# Swapping nanobody residues against an HTH HARE-type domain

The target is an HTH HARE-type domain-containing protein from the Parcubacteria group.

Target sequence: MINFDPQKLNQRLQEIKDLEKKKAEIEARLALITGLIQETDPLPKGFDYRETILKIFEDASDMDLNIDDVTKQITIKYNFRVDRKAVANRINYLTDRDKKLQRIKGKRGFYRLFEKEREQEEINEYQIKQAM

Starting nanobody, numbered sequentially along the chain: QVQLQESGGGLVQPGGSLRLSCAASGRSFDFYALGWFRQAPGKGREFVASINWFDGNTDYTDSVKGRFTISRDNAKNTMYLQMNNLKPEDTATYYCARARTLSDLGSPENYRHWGQGTQVTVSS

Backbone model:
């Protein structure tokens, strides 16, 4: 057996990276509790703000959510520190450019899935059934 | 979609206790808030208690503070209302409901889905 096996070194380096990721997740959760937002970590592999935010709204299709609600959901559910400004920018893109979300009249700062009144809700339910 | 089913109502003497359950089916509750309302005959639905499922924050109407406790069981997607020291004025049909917001949970217009209700009768 080779002393100082390179695979064992790589395992230790990966272990350090994993522990640093868990530490960052804990710090992000603490910031939510204390109302302080710490600096963000690099995005996890395969993470996409657009897809994640849309899924949050799709899973809560009858909810009115603000940027803080979505930021908290991402931070806790995906276990990494997320930049509130990045969340806000993506929500604005989904609302203003992509027309996937809409602002709520009379509820400043709140968003929901875009709907053409009741027809859109029925279409969304149909699409969910087809995807199953 | 989301369906809510209350249970645990019944007849109880003043000073007694009951625990109501609200079981949810369908999607996870991670993004929601839930509430308990009650309605006596001839009256509108009155807010009783709410829980923000995401952060666990709770709120109560003044007349039940210290006697009622709202709680959740994430594994069962179930909300509970523990009602202690029950009084005749607590007699009502109790409804659980799912809010469309995470704030202003005392207003019934902020709730979209309602259960069918469970009767609580506190006989004198």
């Amino acid at each position: 057996m080779i002393n100082f096996d390179p695979q064992k070194l790589n395992q230790r380096l990966q272990e350090i990276k994993d522990l640093e990721k868990k530490k960052a997740e804990i710090e992000a959760r603490l910031a939510l509790i204390t109302g302080l937002i710490q600096e963000t970590d690099p995005l996890p592999k395969g993470f996409d703000y657009r897809e994640t935010i849309l899924k949050i709204f799709e899973d809560a299709s009858d909810m009115d959510l603000n940027i803080d609600d979505v930021t908290k959901q991402i931070t806790i559910k995906y276990n990494f520190r997320v930049d509130r400004k990045a969340v806000a920018n993506r929500i604005n893109y989904l609302t203003d450019r992509d027309k996937k979300l809409q602002r709520i009249k009379g509820k400043r700062g709140f968003y929901r899935l875009f709907e053409k009144e009741r027809e859109q809700e029925e279409i969304n339910e149909y699409q969910i059934k087809q995807a199953m | 979609q989301v369906q809510l089913q209350e249970s645990g109502g019944g007849l109880v003497q003043p000073g007694g206790s009951l625990r109501l359950s609200c079981a949810a089916s369908g999607r996870s509750f991670d993004f929601y808030a839930l509430g308990w309302f009650r309605q006596a005959p001839g009256k509108g639905r009155e807010f009783v208690a709410s829980i923000n499922w995401f952060d666990g924050n709770t709120d109560y109407t003044d007349s039940v503070k210290g006697r009622f406790t709202i709680s959740r069981d994430n594994a069962k997607n179930t909300m509970y209302l523990q009602m202690n020291n029950l009084k005749p004025e607590d007699t009502a049909t109790y409804y659980c409901a799912r809010a469309r917001t995470l704030s202003d949970l005392g207003s019934p217009e902020n709730y979209r889905h309602w259960g069918q209700g469970t009767q609580v009768t506190v006989s004198s």

All structures and outcomes here are computed rather than measured, so read every effect on binding as a prediction.

## Arg27Met, Tyr32Phe and Phe54Asn

Are Arg27Met, Tyr32Phe and Phe54Asn likely to make the binder stickier toward the target?

Result: No, predicted binding is about unchanged, so the starting design remains the parent, the best design so far. In CDR1, position 27 makes no steady contact either way, and Phe32 only grazes target Met63, where Tyr32 rests against both Ala60 and Met63. In CDR2, Asn54 merely brushes target Gln73, giving up Phe54's packing with Gln73 and Ile76. The binder also shifts, which may offset these losses.

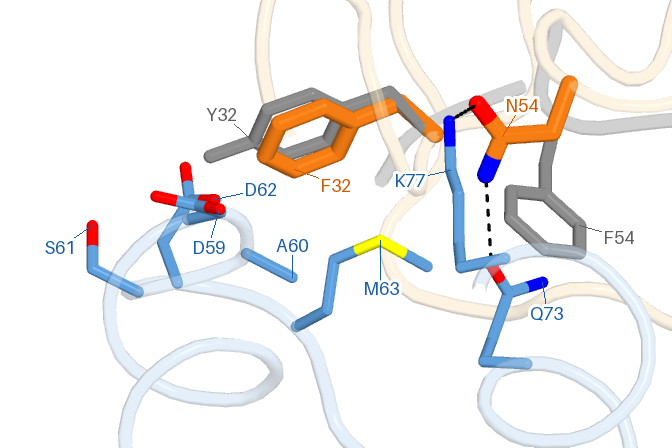
Tyr32Phe and Phe54Asn near target Met63 and Gln73, with the old binder laid onto the new pose, old side chains gray, new ones orange and target residues blue. Only one of the repeated predictions is pictured each time, with dashes for its possible hydrogen bonds; only those that persist from model to model count as bonds in the text.

## Thr101Met

What is the call on Thr101Met: keep, cut or indifferent?

Result: Indifferent; modelled binding is flat, and the parent stays. In CDR3, Thr101 skims target Met63, Asp64 and Lys107, whereas the longer methionine settles against target Phe110. Binder Arg112 meanwhile loses its packing with target Asp62, so the changes may cancel.

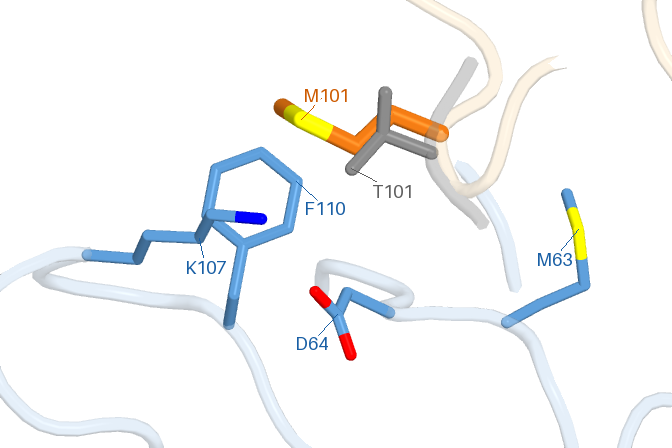
Thr101Met beside target Met63, Asp64, Lys107 and Phe110.

## Phe31Tyr and Tyr32Phe

Compared with the parent, does the candidate with Phe31Tyr and Tyr32Phe bind better?

Result: No, predicted binding is on a par, and neither swap is kept. Phe31 lies against target Asp59. In a shifted pose, Tyr31 also reaches target Gln73 and Lys77, hydrogen bonding to the lysine. Phe32 holds target Met63 but lets go of Ala60. Extra contacts at one position need not improve the whole.

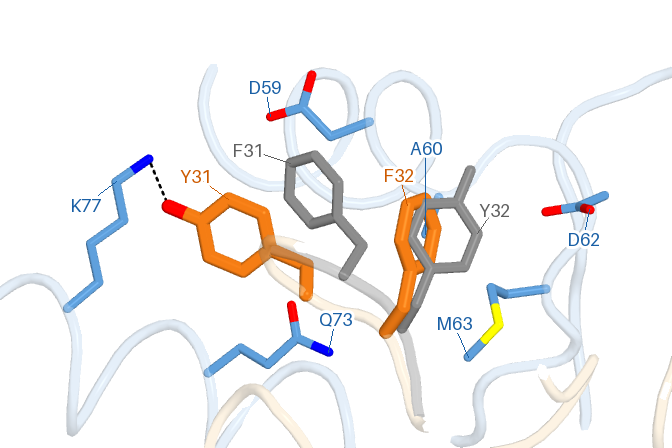
Phe31Tyr and Tyr32Phe near target Asp59, Met63 and Lys77, with the old binder laid onto the new pose.

## Tyr32Arg and Arg100Glu

Should I prioritize Tyr32Arg with Arg100Glu when choosing binders to make?

Result: No, deprioritize it; predicted binding falls. In the parent, Tyr32 covers target Ala60 and Met63, and Arg100 forms a backbone-to-backbone hydrogen bond with target Asp64. The candidate cannot be placed reliably. Glutamate might ease repulsion from target Arg112, but it would sit by the acidic Asp64, while binder Arg32 would bring charge to a nonpolar patch.

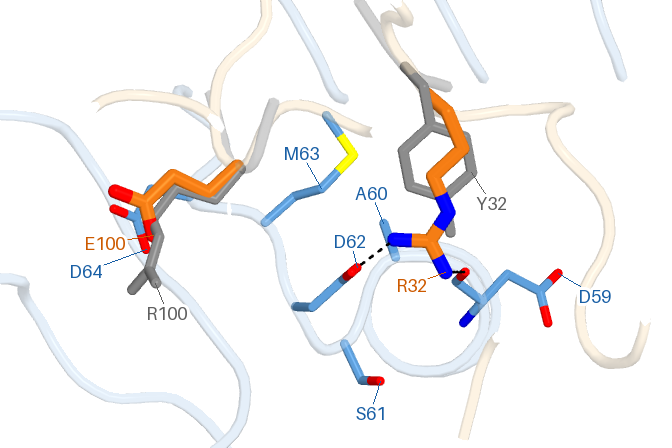
Tyr32Arg and Arg100Glu with target Ala60, Met63 and Asp64.

## Phe31Met and Phe54Ser

Are Phe31Met and Phe54Ser likely to make the binder stickier?

Result: No, binding is expected to stay about level, so the parent stands. Position 31 moves from target Asp59 to Ala60, Leu65 and Gln73. Ser54 trades ring packing on target Gln73 and Ile76 for a hydrogen bond to Gln73. Neither phenylalanine appears indispensable.

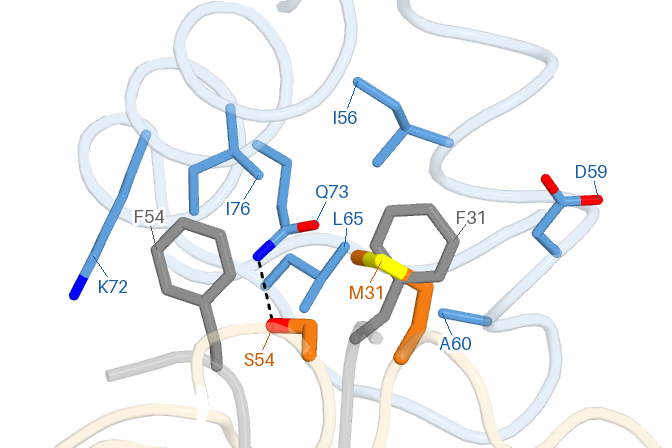
Phe31Met and Phe54Ser among target Asp59, Ala60, Leu65, Gln73 and Ile76.

## Tyr32Trp and Thr101Pro

Keep, cut or indifferent on Tyr32Trp with Thr101Pro?

Result: Cut; computed binding worsens, and no trustworthy pose emerges. Tryptophan may be too bulky for Tyr32's place on target Ala60 and Met63. Thr101 touches the target only lightly, but proline could distort the neighboring backbone that bonds to target Asp64. Either swap could be responsible.

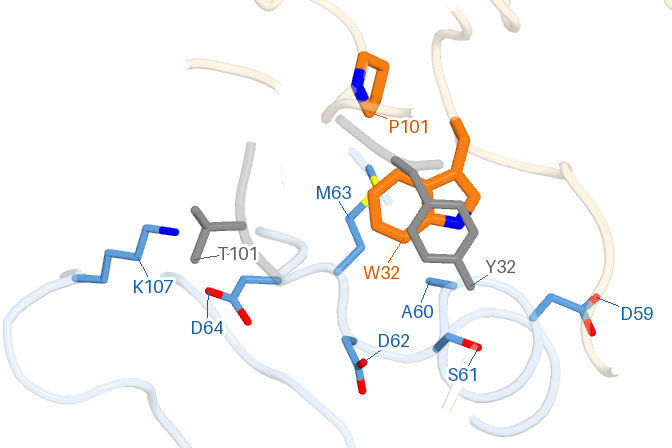
Tyr32Trp and Thr101Pro with target Ala60, Met63 and Asp64.

## Arg98Asn, Arg112Asn and His113Asn

Does the candidate with Arg98Asn, Arg112Asn and His113Asn improve on the parent?

Result: No, predicted binding declines. All three original residues meet target Asp62: Arg98 through a salt bridge, Arg112 through packing and His113 through a hydrogen bond. Binder Arg112 also pairs with target Glu121. The new pose is uncertain, but neutral asparagines probably lack the charge and reach these acids favor.

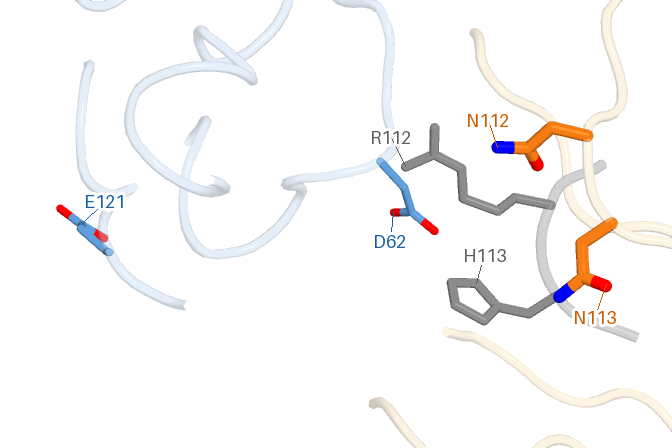
Binder swaps Arg112Asn and His113Asn with target Asp62 and Glu121.

## Phe31Ile and Arg100Tyr

Does Phe31Ile with Arg100Tyr deserve priority?

Result: No; expected binding falls. The parent's Phe31 contacts target Asp59, and its Arg100 bonds to the backbone of target Asp64. Losing a positive charge beside this acidic loop could hurt, but without a dependable pose the contacts cannot settle the cause.

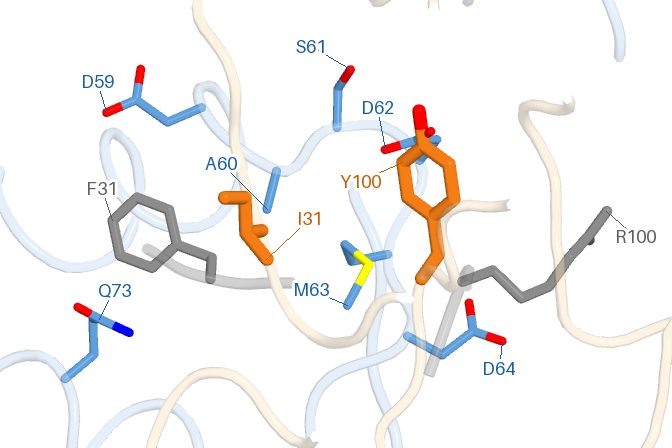
Phe31Ile and Arg100Tyr laid onto the parent's pose near target Asp59 and Asp64.

## Trp53Leu and Leu102Phe

Are Trp53Leu and Leu102Phe likely to make the binder stickier?

Result: Yes, it is predicted to be far stickier, and this candidate becomes the parent. Position 53 has no steady contact before or after. Phe102 sits on the same target residues as Leu102 (Met63, Leu65 and Asp69), and its broader ring may fill this largely nonpolar patch better, though neither swap is tested alone. Elsewhere, binder Ser28 gains a hydrogen bond to the backbone of target Asp59, and binder Arg112 stops leaning on target Asp62.

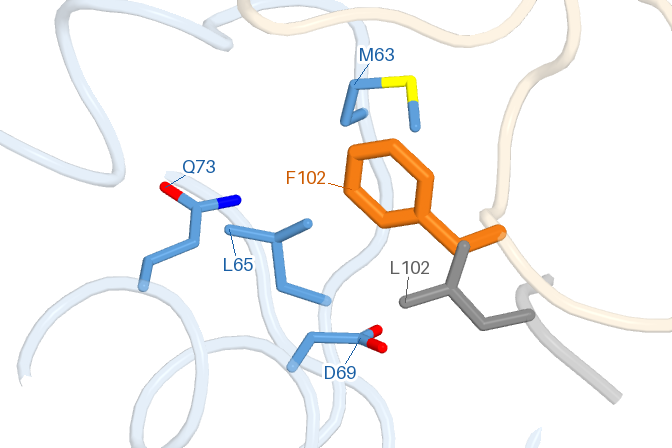
Leu102Phe beside target Met63, Leu65 and Asp69.

## Phe54Tyr

What is the call on Phe54Tyr: keep, cut or indifferent?

Result: Indifferent; predicted binding is flat, so Phe54 stays. Tyrosine preserves the packing against target Gln73 and Ile76 and adds a hydrogen bond to the Gln73 backbone. That bond may only repay the cost of taking a hydroxyl out of water.

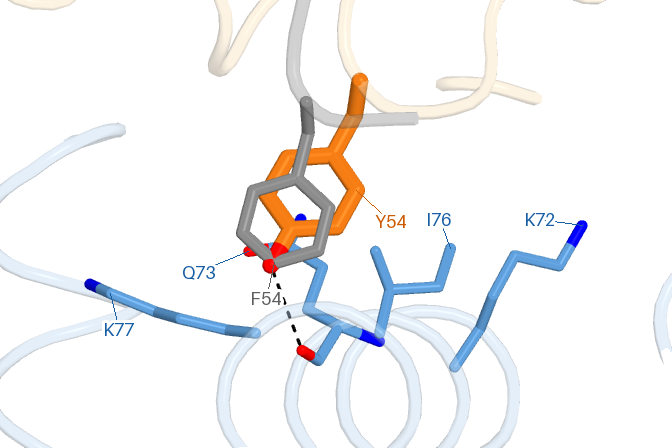
Phe54Tyr beside target Gln73 and Ile76.

## Tyr32Trp, Phe102His and Arg112Lys

Relative to the parent, do Tyr32Trp, Phe102His and Arg112Lys improve binding?

Result: No, modelled binding declines sharply, with no reliable placement on the target. The parent's Tyr32 and Phe102 both rest on target Met63, so enlarging one ring and making the other more polar may spoil a shared patch. Lys112 keeps the positive charge of a position that lies near the target's own Arg112.

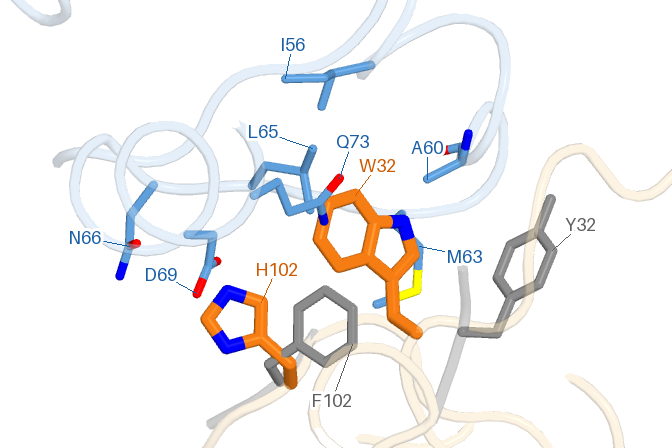
Tyr32Trp and Phe102His laid onto the parent's pose near target Ala60, Met63 and Leu65.

## Ala99Val and Arg100Asn

Should I prioritize Ala99Val with Arg100Asn?

Result: No, deprioritize it; predicted binding falls steeply. In the parent, Ala99 just grazes target Met63, and Arg100 bonds to the backbone of target Asp64 despite the like charge of target Lys107 nearby. The candidate's pose is unresolved. Branched valine might crowd the loop, or asparagine might be a poor substitute for arginine's charge.

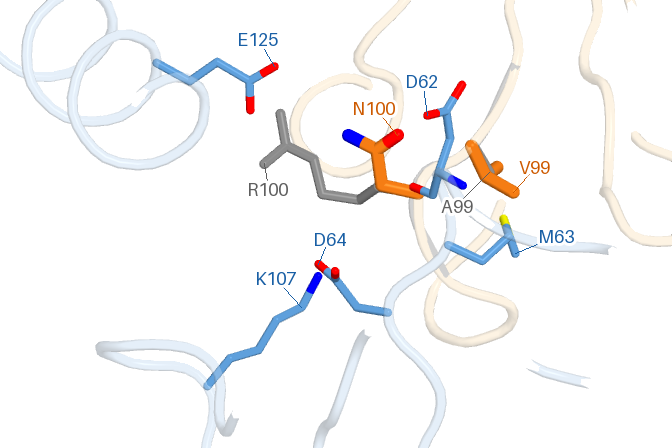
Ala99Val and Arg100Asn laid onto the parent's pose near target Met63, Asp64 and Lys107.

## Phe102Leu, Asp104Gly and Ser107Arg

Are Phe102Leu, Asp104Gly and Ser107Arg likely to make the binder stickier?

Result: No, it is predicted to be less sticky. Leu102 still meets target Met63, Leu65 and Asp69, but binder Tyr32 slips off target Ala60. Binder positions 104 and 107 have no steady contact in either version. This supports a preference for phenylalanine at 102, although the other swaps could alter the loop's shape.

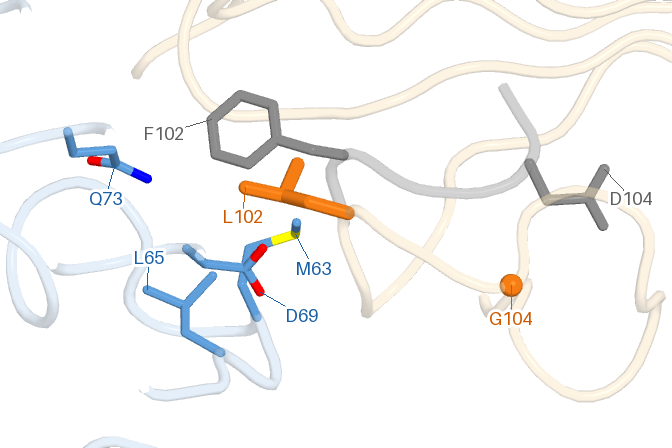
Phe102Leu and Asp104Gly with target Met63, Leu65 and Asp69.

## Phe31Asn

Keep, cut or indifferent on Phe31Asn?

Result: Keep; computed binding improves, making this the new parent. Asn31 stays against target Asp59, as Phe31 does, and adds a hydrogen bond to its backbone. This lone swap earns the credit, plausibly because a small polar side chain suits the acidic spot better than a greasy ring.

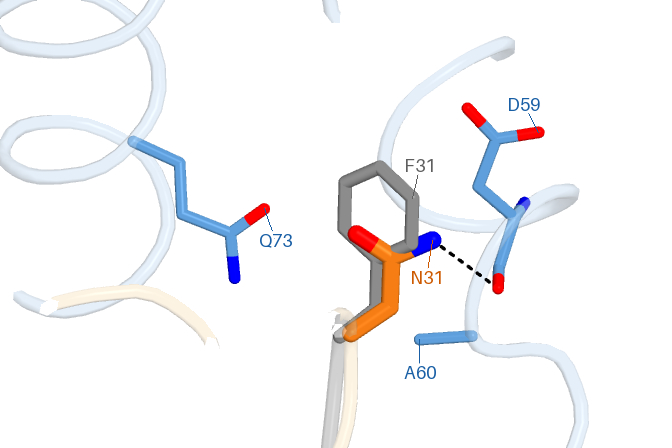
Phe31Asn beside target Asp59 and Ala60.

## Phe54His and Arg100Tyr

Does the candidate with Phe54His and Arg100Tyr bind better than the parent?

Result: No, predicted binding declines greatly. His54 retains target Gln73 but exchanges Ile76 for Lys77. Tyr100 preserves the backbone bond to target Asp64, packs against that residue and removes the like charge near target Lys107. These contacts do not readily explain so large a drop, though the lost positive charge or nonpolar packing may contribute.

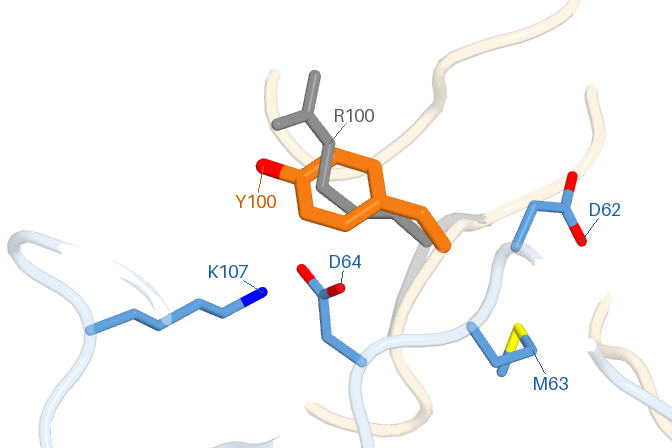
Arg100Tyr near target Asp64 and Lys107, with the old binder laid onto the new pose.

## Asn31Ser, Phe54Tyr and Pro108Leu

Should I prioritize the candidate with Asn31Ser, Phe54Tyr and Pro108Leu?

Result: Yes; predicted binding rises, and all three swaps pass into the parent. Ser31 gives up asparagine's hydrogen bond but nestles against target Asp59 and Ala60. Tyr54 again adds a bond to the backbone of target Gln73, while position 108 remains without steady contact.

Elsewhere, binder Ser28 gains packing on target Asp59, binder Tyr32 bonds to the backbone of target Ser61, and binder Arg100 forms a salt bridge with target Asp64. Since Phe54Tyr alone is neutral in an earlier parent, the combination may work by seating the loops more closely.

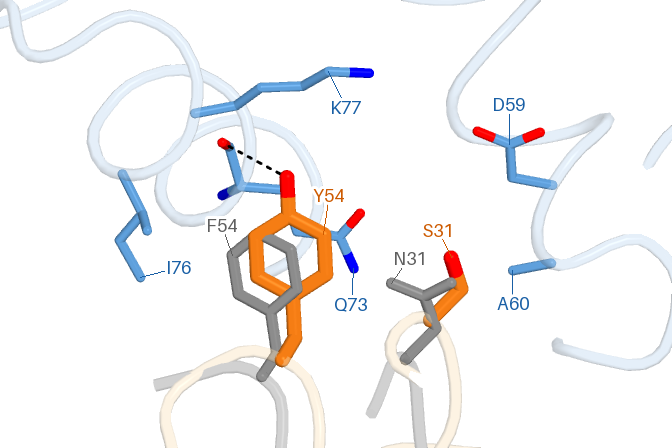
Asn31Ser and Phe54Tyr with target Asp59, Ala60, Gln73 and Ile76.

## Tyr32Asn, Tyr54Glu and Thr101Asp

Are Tyr32Asn, Tyr54Glu and Thr101Asp likely to make the binder stickier?

Result: No, it is expected to be far less sticky, and no convincing pose is found. In the parent, Tyr32 grips the target loop from Asp59 to Met63, Tyr54 lies on target Gln73 and Ile76, and Thr101 meets target Phe110. Removing both rings probably costs packing, and the added negative charges may be repelled by the acidic loop.

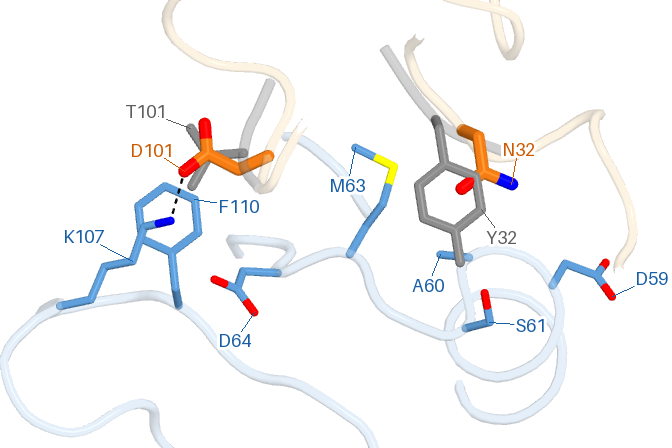
Tyr32Asn and Thr101Asp with target Asp59, Ser61, Met63 and Phe110.

## Arg98Thr and Arg112Pro

What is the call on Arg98Thr with Arg112Pro: keep, cut or indifferent?

Result: Cut; predicted binding worsens greatly, and the pose is uncertain. Threonine cannot reproduce Arg98's salt bridge with target Asp62. Binder Arg112 merely sits near the like-charged target Arg118, but proline could bend CDR3 out of shape. The lost bridge is a plausible cause, although Arg98 is never changed alone.

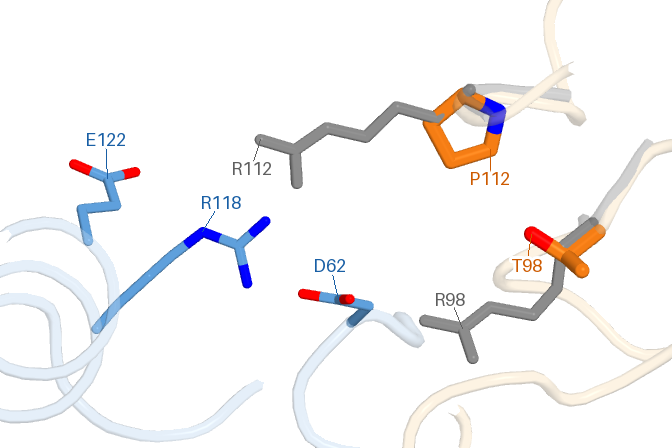
Binder swaps Arg98Thr and Arg112Pro laid onto the parent's pose near target Asp62 and Arg118.

## Which design comes out best?

The best design carries Phe31Ser, Trp53Leu, Phe54Tyr, Leu102Phe and Pro108Leu. It is predicted to bind far better than the start, with a confidently modelled interface.

Final sequence: QVQLQESGGGLVQPGGSLRLSCAASGRSFDSYALGWFRQAPGKGREFVASINLYDGNTDYTDSVKGRFTISRDNAKNTMYLQMNNLKPEDTATYYCARARTFSDLGSLENYRHWGQGTQVTVSS

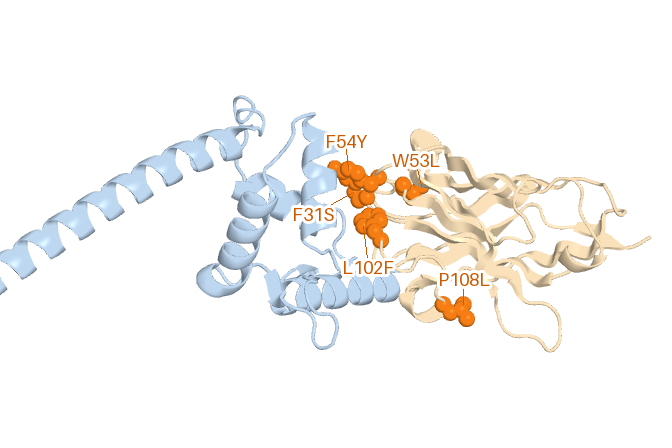
The whole final complex, target pale blue and binder pale orange, with side chains that differ from the start as orange spheres.

## What does this target want from a binder?

The predictions favor aromatic rings around target Met63. Binder Phe102 also covers target Leu65 and Asp69, and binder Tyr32 adds hydrogen bonds to the target backbone at Asp59 and Ser61. Alongside these rings, they favor arginines at binder positions 98 and 100, paired with target Asp62 and Asp64.

A small polar residue, asparagine or serine, is favored at binder position 31. Position 54 is more tolerant, with tyrosine lying on target Gln73 and Ile76 in the best design. There, binder Asp55 also forms a salt bridge with target Lys72, and binder Thr101 rests on target Phe110.

The predictions argue against replacing binder Arg98 or Arg100, putting tryptophan or a nonaromatic residue at 32, using histidine at 102, adding acids at 100 or 101, and placing proline at 101 or 112. Each warning comes from combined swaps, so the blame for any single one remains an inference.